Engineer: The target is an NADPH-dependent reductive aminase-like C-terminal domain-containing protein from Glycomyces.

Target sequence: MALLAAMDLMLLGQLQAVAMMRTVGVPAADTAGEVEAWLAAMLPHGRAVAAIVDGGAYDTGGQSVDFDRRGLASIITASREQGVSAALLEPHERLLAELSAAGHGGDDWPRIIDRLTIPR

Starting minibinder sequence: SEEDEKEIEELLEIAKKLLKKKYDDDVADDIVEFVRYNVEFMLENGISPKTAISILKRFIKLLRRL

Predicted starting complex, target first:
């Protein structure tokens, strides 16, 4: 089930990019090709993220919660300005905002996994 | 290489200029820094500079469509 959840979210991410580029006449297949190349180059990032989660300190000096939040907020703005819903992106930004409000804005962004874990 | 690093910086500057044509300076700056972080991550994890340059050129191609 976990692998299917990861696949589902990945394909929705591709459709966000497809939706944005369709507003300017780019075919879905062309956008999908660009997304594929980008994500293939980023696959090693997943292992680095997993190592941070296993370590549990969230203090590597990498991309912080607040840094990721600023980048994501700008992506949401860009999506809306292109006439595309940011509904898929907003839950992500909300979870980062909650972490920052709790004092974790300087922590490595994978601390967001704490917001995916339901206590007890 | 030093040549590849210079080309990466040139491409990021092109992306910044294209983004500033569409978005406020703050938004454009944030997006460019987010892209820079991800390119640096690619290089740190064994992606060749030529591949990173190819990815940035593809990103810029999409930006020109905006």
């Amino acid at each position: 089930m976990a692998l299917l959840a990861a696949m589902d979210l990945m394909l929705l991410g591709q459709l966000q990019a497809v939706a944005m580029m369709r507003t300017v006449g780019v075919p879905a297949a062309d956008t999908a090709g660009e997304v594929e190349a980008w994500l293939a180059a980023m696959l090693p990032h997943g292992r680095a993220v997993a190592a941070i989660v296993d370590g549990g300190a969230y203090d590597t000096g990498g991309q912080s919660v607040d840094f990721d939040r600023r980048g994501l907020a700008s992506i949401i703005t860009a999506s809306r300005e292109q006439g595309v819903s940011a509904a898929l992106l907003e839950p992500h930004e909300r979870l980062l905002a909650e972490l920052s409000a709790a004092g974790h804005g300087g922590d490595d962004w994978p601390r967001i996994i704490d917001r995916l874990t339901i206590p007890r | 290489s030093e040549e590849d690093e210079k080309e990466i910086e040139e491409l990021l500057e092109i992306a910044k200029k294209l983004l500033k044509k569409k978005y406020d300076d703050d938004v454009a700056d944030d997006i460019v820094e987010f892209v820079r972080y991800n390119v640096e991550f690619m290089l740190e994890n064994g992606i060749s500079p030529k591949t990173a340059i190819s990815i940035l050129k593809r990103f810029i191609k999409l930006l020109r469509r905006l």

Analyst: All structures here are modeled, so every effect on binding is a prediction rather than a measurement.

Engineer: Is Y37W, in the binder's second helix, expected to increase affinity for the target?

Analyst: No, little change is expected. Tyr37 lies against the target's Gln63 and Phe67. Tryptophan keeps those contacts and reaches target Gly62, while binder Asn38 gains a hydrogen bond to Gln63. The larger ring seems to fit without adding much, so the starting design remains the current lead.

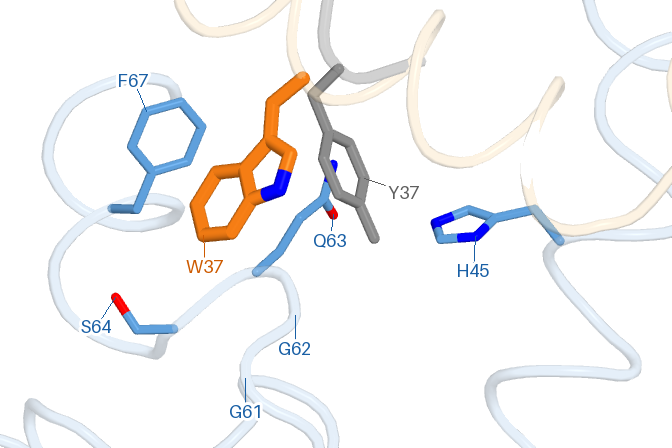
Y37W near target Gly62, Gln63 and Phe67, with the old side chain gray, the new one orange and target residues blue. Dashes in these pictures mark polar contacts in a single prediction; some don't hold up in repeat predictions, and the text doesn't count them.

Engineer: Is it true that F41N, a turn along that helix, would leave binding unaffected?

Analyst: No, predicted binding rises sharply. Phe41 covers the target's Pro44, His45 and Ala48, whereas asparagine touches only His45. Meanwhile, binder Asn45 comes to rest against His45 and hydrogen-bonds to it, and binder Ile47 meets target Ala41. The bulky ring may have been keeping its neighbors off the surface. This becomes the current lead.

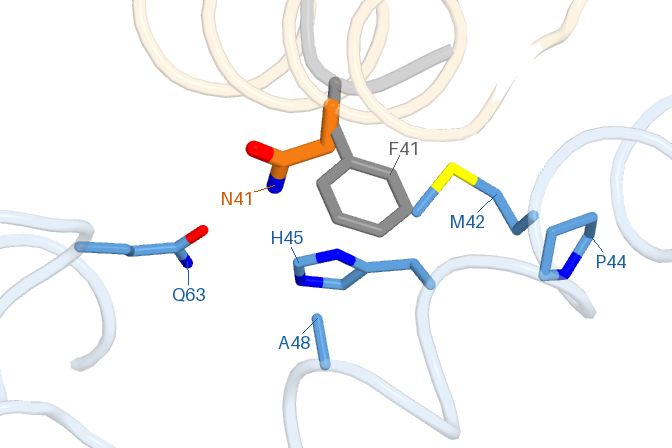
F41N with target Met42, Pro44, His45, Ala48 and Gln63.

Engineer: What's the effect of N38Q, also in the second helix?

Analyst: Positive, by prediction. Binder Asn38 touches the target's Met42. Glutamine keeps that contact, adds target Trp38 and hydrogen-bonds to target Gln63. Its extra methylene probably lets one side chain serve both the hydrophobic patch and the polar residue beside it. N38Q joins the current lead.

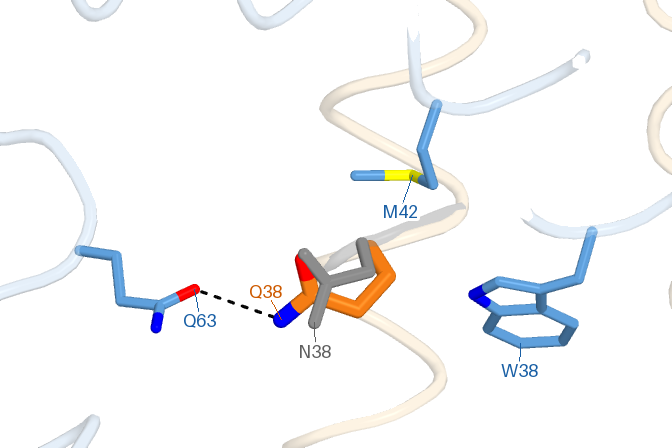
N38Q with target Trp38, Met42 and Gln63.

Engineer: Should R65K, in the binder's third helix, increase affinity?

Analyst: No, the predicted affinity stays about level. Arg65 leans on the target's Val26 and hydrogen-bonds to the backbone of Val24. Lysine keeps the positive charge and the Val26 contact but loses the bond, which suggests that bond contributes little. Arg65 stays.

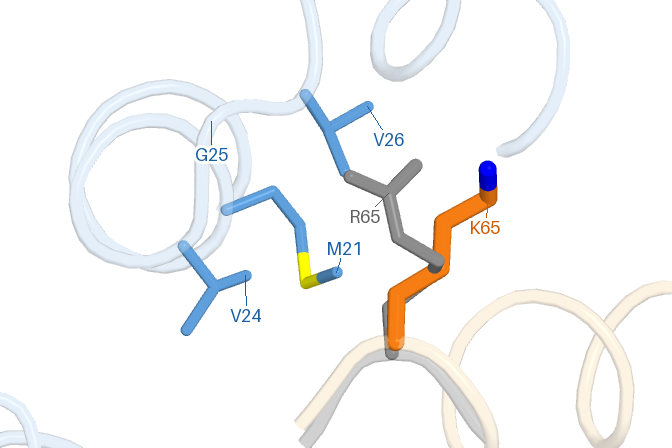
R65K beside target Met21, Val24, Gly25 and Val26.

Engineer: Would K22R in the first helix, together with D30N in the second, leave binding unaffected?

Analyst: No, binding is predicted to rise. Binder Lys22 only grazes target Glu81, and arginine is similarly distant from Glu81 and Gln82. Binder Asp30 makes glancing contact with target Arg70 and Ser74, but asparagine settles against Arg70 and hydrogen-bonds to Ser74, which binder Val27 now contacts too. Position 30 shows the clearer structural change, though this step cannot separate the mutations. Both enter the current lead.

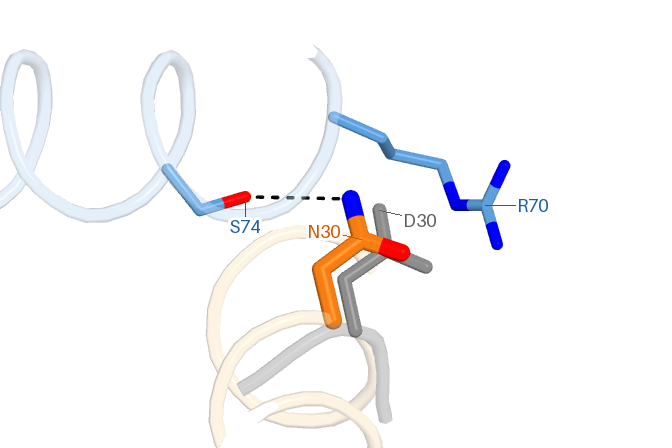
D30N with target Arg70 and Ser74.

Engineer: How would you sum up Y23T, in the loop after the first helix, combined with M42D in the second?

Analyst: Strongly negative in the prediction. Binder Tyr23 rests on target Ala78 and Glu81, while threonine offers just a hydrogen bond to Glu81. Binder Met42 nestles among the target's Trp38, Ala41 and Met42. Aspartate keeps only the methionine contact and hydrogen-bonds to target His45, which binder Asn45 lets go of.

Putting a charge on a hydrophobic patch is probably costly despite the new hydrogen bonds, but losing the tyrosine ring could also matter. Neither mutation is kept.

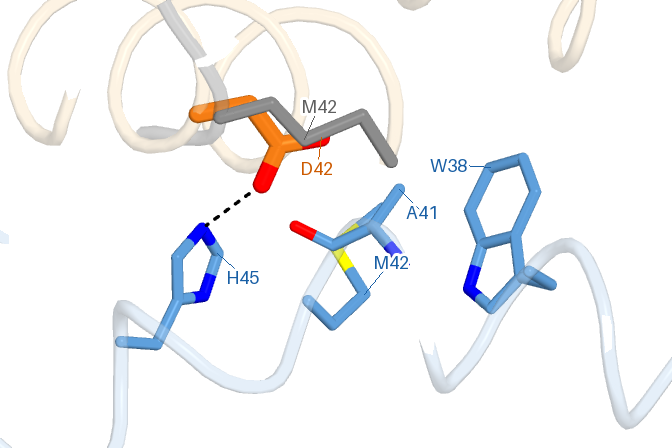
M42D with target Trp38, Ala41, Met42 and His45.

Engineer: Is Y37S expected to strengthen binding?

Analyst: No, essentially no change is expected. In the current lead, Tyr37 contacts target Gly62, Gln63 and Phe67 and hydrogen-bonds to the backbone of the first two. Serine loses Gly62 but still touches the others and bonds to Gln63. Binder Asn41 also gains a hydrogen bond to Gln63 as binder Gln38 loses its own. The ring appears dispensable, but with no gain, Tyr37 stays.

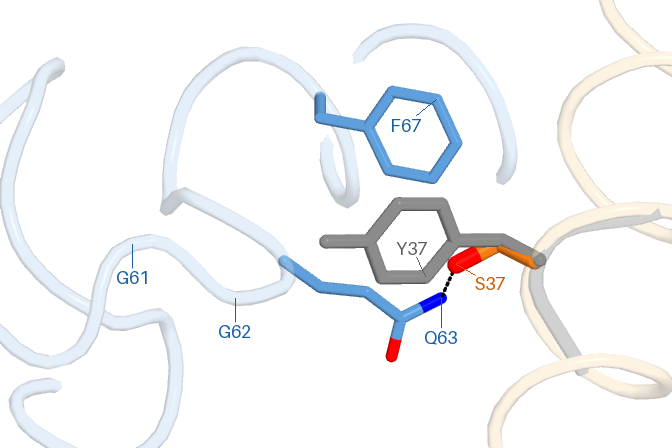
Y37S near target Gly61, Gly62, Gln63 and Phe67.

Engineer: Is it true that Y23F alone would leave binding unaffected?

Analyst: Yes, essentially unaffected in the model. Phenylalanine lies over the target's Ala78 and Glu81 just as tyrosine does, so the hydroxyl seems to add little to what the ring provides. The current lead keeps Tyr23.

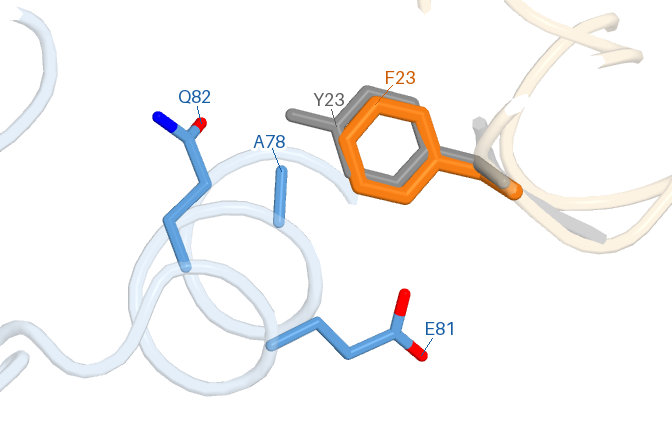
Y23F with target Ala78, Glu81 and Gln82.

Engineer: What does the reversion R22K do?

Analyst: Neutral, as predicted here. Binder Arg22 skims target Glu81 and Gln82, and lysine skims only Glu81. This reversion leaves D30N in place with no apparent loss, which points to Asn30 as the source of that pair's gain. A neutral amide may simply fit beside target Ser74 better than a carboxylate, even with Arg70 nearby. Arg22 is retained.

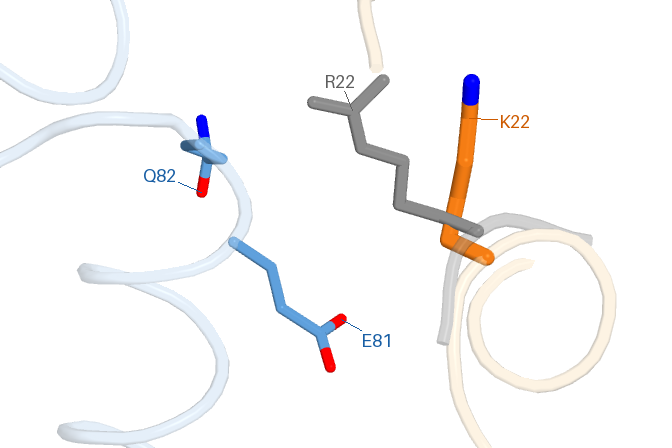
R22K beside target Glu81 and Gln82.

Engineer: Is R65L expected to increase affinity?

Analyst: No, it is expected to stay about the same. Binder Arg65 contacts target Val26, and leucine contacts target Met21 instead, exchanging one nonpolar partner for another. With lysine also tolerated, this position seems undemanding about charge and shape. The current lead is unchanged.

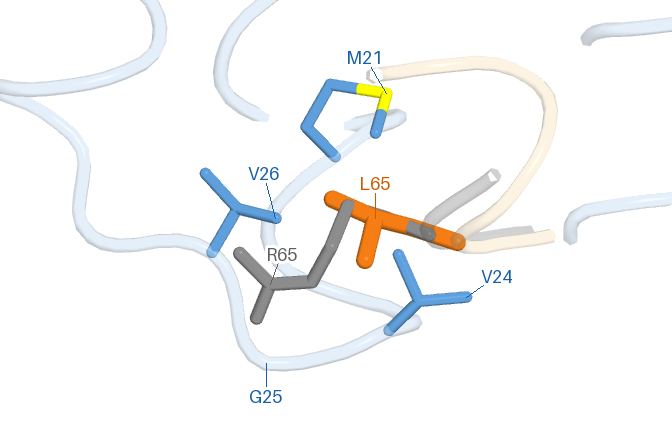
R65L beside target Met21, Val24, Gly25 and Val26.

Engineer: Would I55L, in the third helix, leave binding as it is?

Analyst: No, modeled binding rises. Both side chains sit against the target's Ala37 and Trp38, and binder Phe59 actually draws back from Trp38, so the contacts don't explain the gain. Leucine branches farther from the backbone and generally suits helices better, which may help it fit. I55L goes into the current lead.

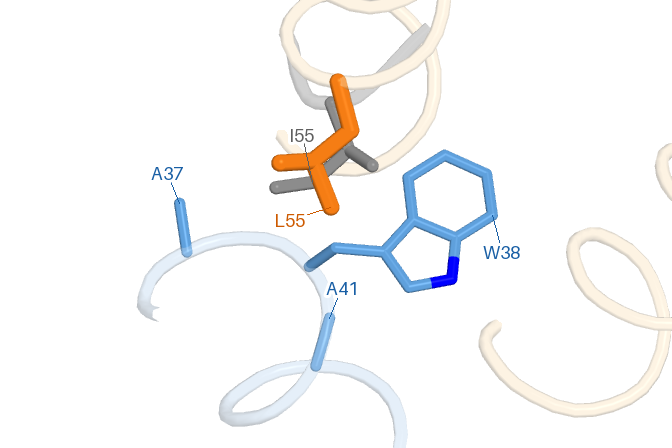
I55L with target Ala37, Trp38 and Ala41.

Engineer: What's the effect of N45L in the second helix plus R58Q in the third?

Analyst: Negative, and the predicted drop is large. Leucine still touches target Pro44 and His45 but cannot make binder Asn45's hydrogen bond to His45. Glutamine stays beside target Glu34 but loses binder Arg58's salt bridge. Binder Asn41 also loses its bond to His45, and binder Glu33 and Ile47 part from target Phe67 and Ala41, respectively. Either mutation could be responsible, and both are dropped.

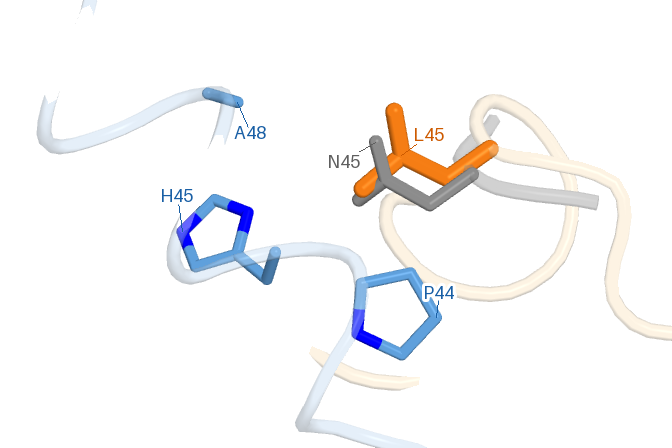
N45L with target Pro44, His45 and Ala48.

Engineer: With Leu55 now in place, is R22K expected to raise affinity?

Analyst: No, no real change is expected. In this lead, binder Arg22 hydrogen-bonds to the backbone of target Glu81. Lysine only brushes that residue, and binder Val27 loses contact with target Thr77. These peripheral contacts seem to carry little weight, and Arg22 stays.

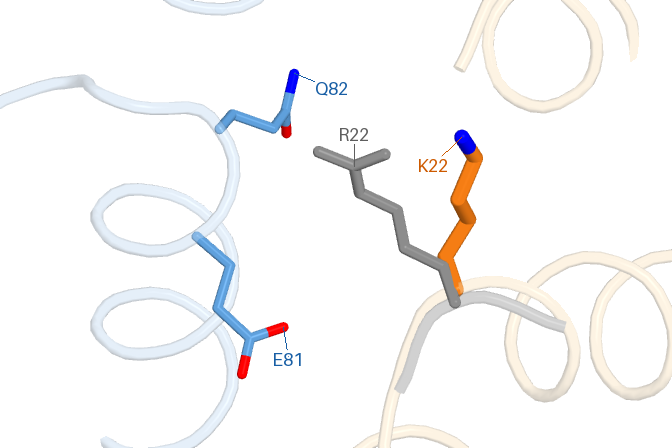
R22K near target Glu81 and Gln82.

Engineer: Would R58Q with its neighbor F59L leave binding unaffected?

Analyst: No, predicted binding falls steeply. Binder Gln58 again touches target Glu34 without a salt bridge. Binder Leu59 makes firmer contact with target Trp38 than Phe59 does, while binder Val27 and Glu33 lose target Thr77 and Phe67, respectively. Both pairs containing R58Q fare much worse, so the lost salt bridge is the likeliest common cause, although R58Q is not seen alone. The current lead keeps Arg58 and Phe59.

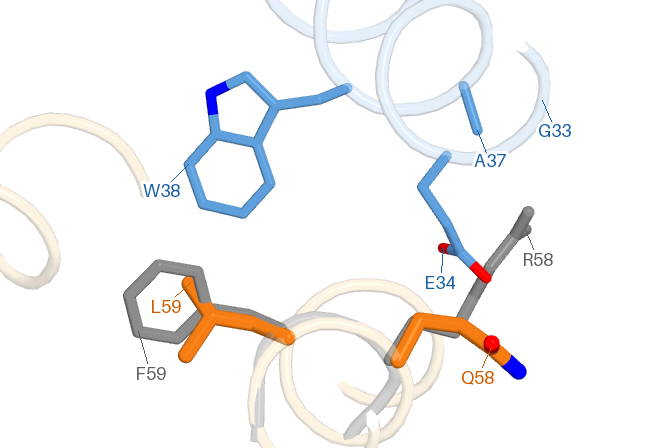
R58Q and F59L with target Gly33, Glu34, Ala37 and Trp38.

Engineer: And Y37Q with N45S?

Analyst: Positive, according to the prediction. Binder Gln37 keeps tyrosine's contacts with target Gln63 and Phe67 but gives up Gly62. Binder Ser45 touches only target Pro44, releasing His45. Elsewhere, binder Asn41 gains a hydrogen bond to Gln63 and binder Asn30 meets target Arg70, while binder Val27 and Leu66 lose target Thr77 and Gln82, respectively.

Smaller polar residues may let the helix seat better, but neither mutation can take the credit alone. The Asn41 bond also appears with Y37S, which is neutral, so it is an incomplete explanation. Asn45's bond to His45 seems expendable. Both mutations join the current lead.

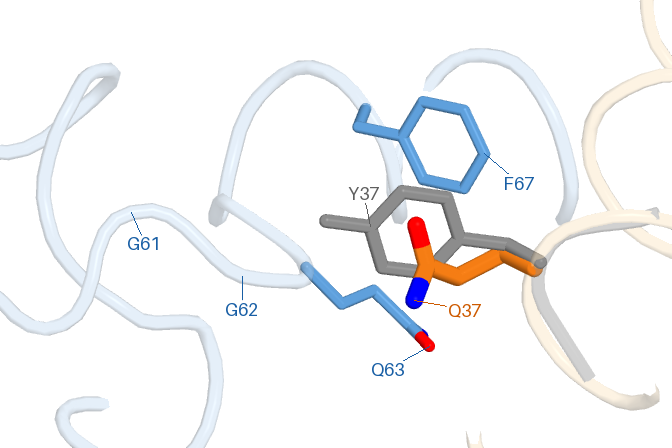
Y37Q near target Gly61, Gly62, Gln63 and Phe67.

Engineer: Is Y23F together with I47V, in the loop after the second helix, expected to increase affinity?

Analyst: No, about the same affinity is expected. Binder Phe23 preserves the contacts with target Ala78 and Glu81, and valine reaches target Ala41 as binder Ile47 does. Removing a hydroxyl and a methyl seems to leave the useful surfaces intact. Neither mutation is carried forward.

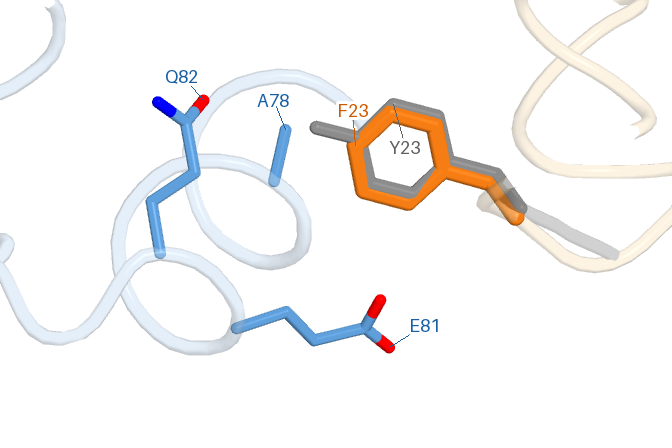
Y23F beside target Ala78, Glu81 and Gln82.

Engineer: Which design comes out best overall?

Analyst: The current lead, carrying K22R, D30N, Y37Q, N38Q, F41N, N45S and I55L. It is predicted to bind far better than the starting design, and its modeled interface is a confident one.

Final sequence: SEEDEKEIEELLEIAKKLLKKRYDDDVADNIVEFVRQQVENMLESGISPKTAISLLKRFIKLLRRL

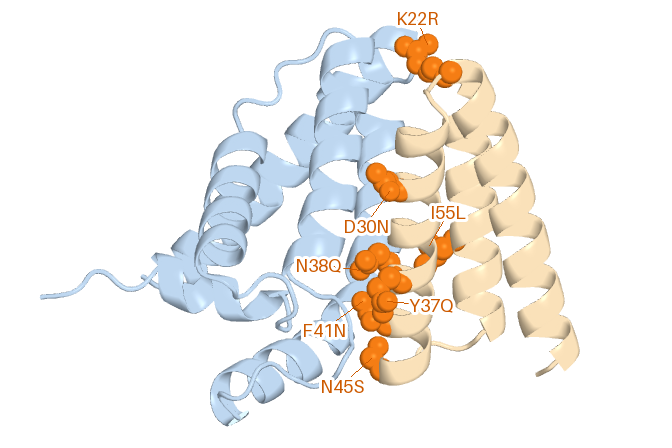
The final complex, with the target pale blue, the binder pale orange and side chains that differ from the start shown as orange spheres.

Engineer: So what does this target want from a binder?

Analyst: The predictions favor a hydrophobic center flanked by modest polar side chains. Binder Met42 and Leu55 cover the patch around target Trp38, with binder Ile47 against target Ala41. Binder Phe34 and Leu62, never varied, add nonpolar contact near target Ile75 and Met21, respectively.

Along the binder's second helix, they favor amides: Asn30 for target Ser74, Gln38 for target Gln63, and above all Asn41 in place of a bulky ring beside target His45. Gln37 and Ser45 are favored as a pair. Arg58 opposite target Glu34 looks worth keeping, as does an aromatic ring at binder position 23, while positions 22 and 65 tolerate the alternatives tried.

The predictions argue against phenylalanine at binder position 41 and, on evidence from paired mutations only, against losing the positive charge at 58 or combining a charge at 42 with loss of the ring at 23.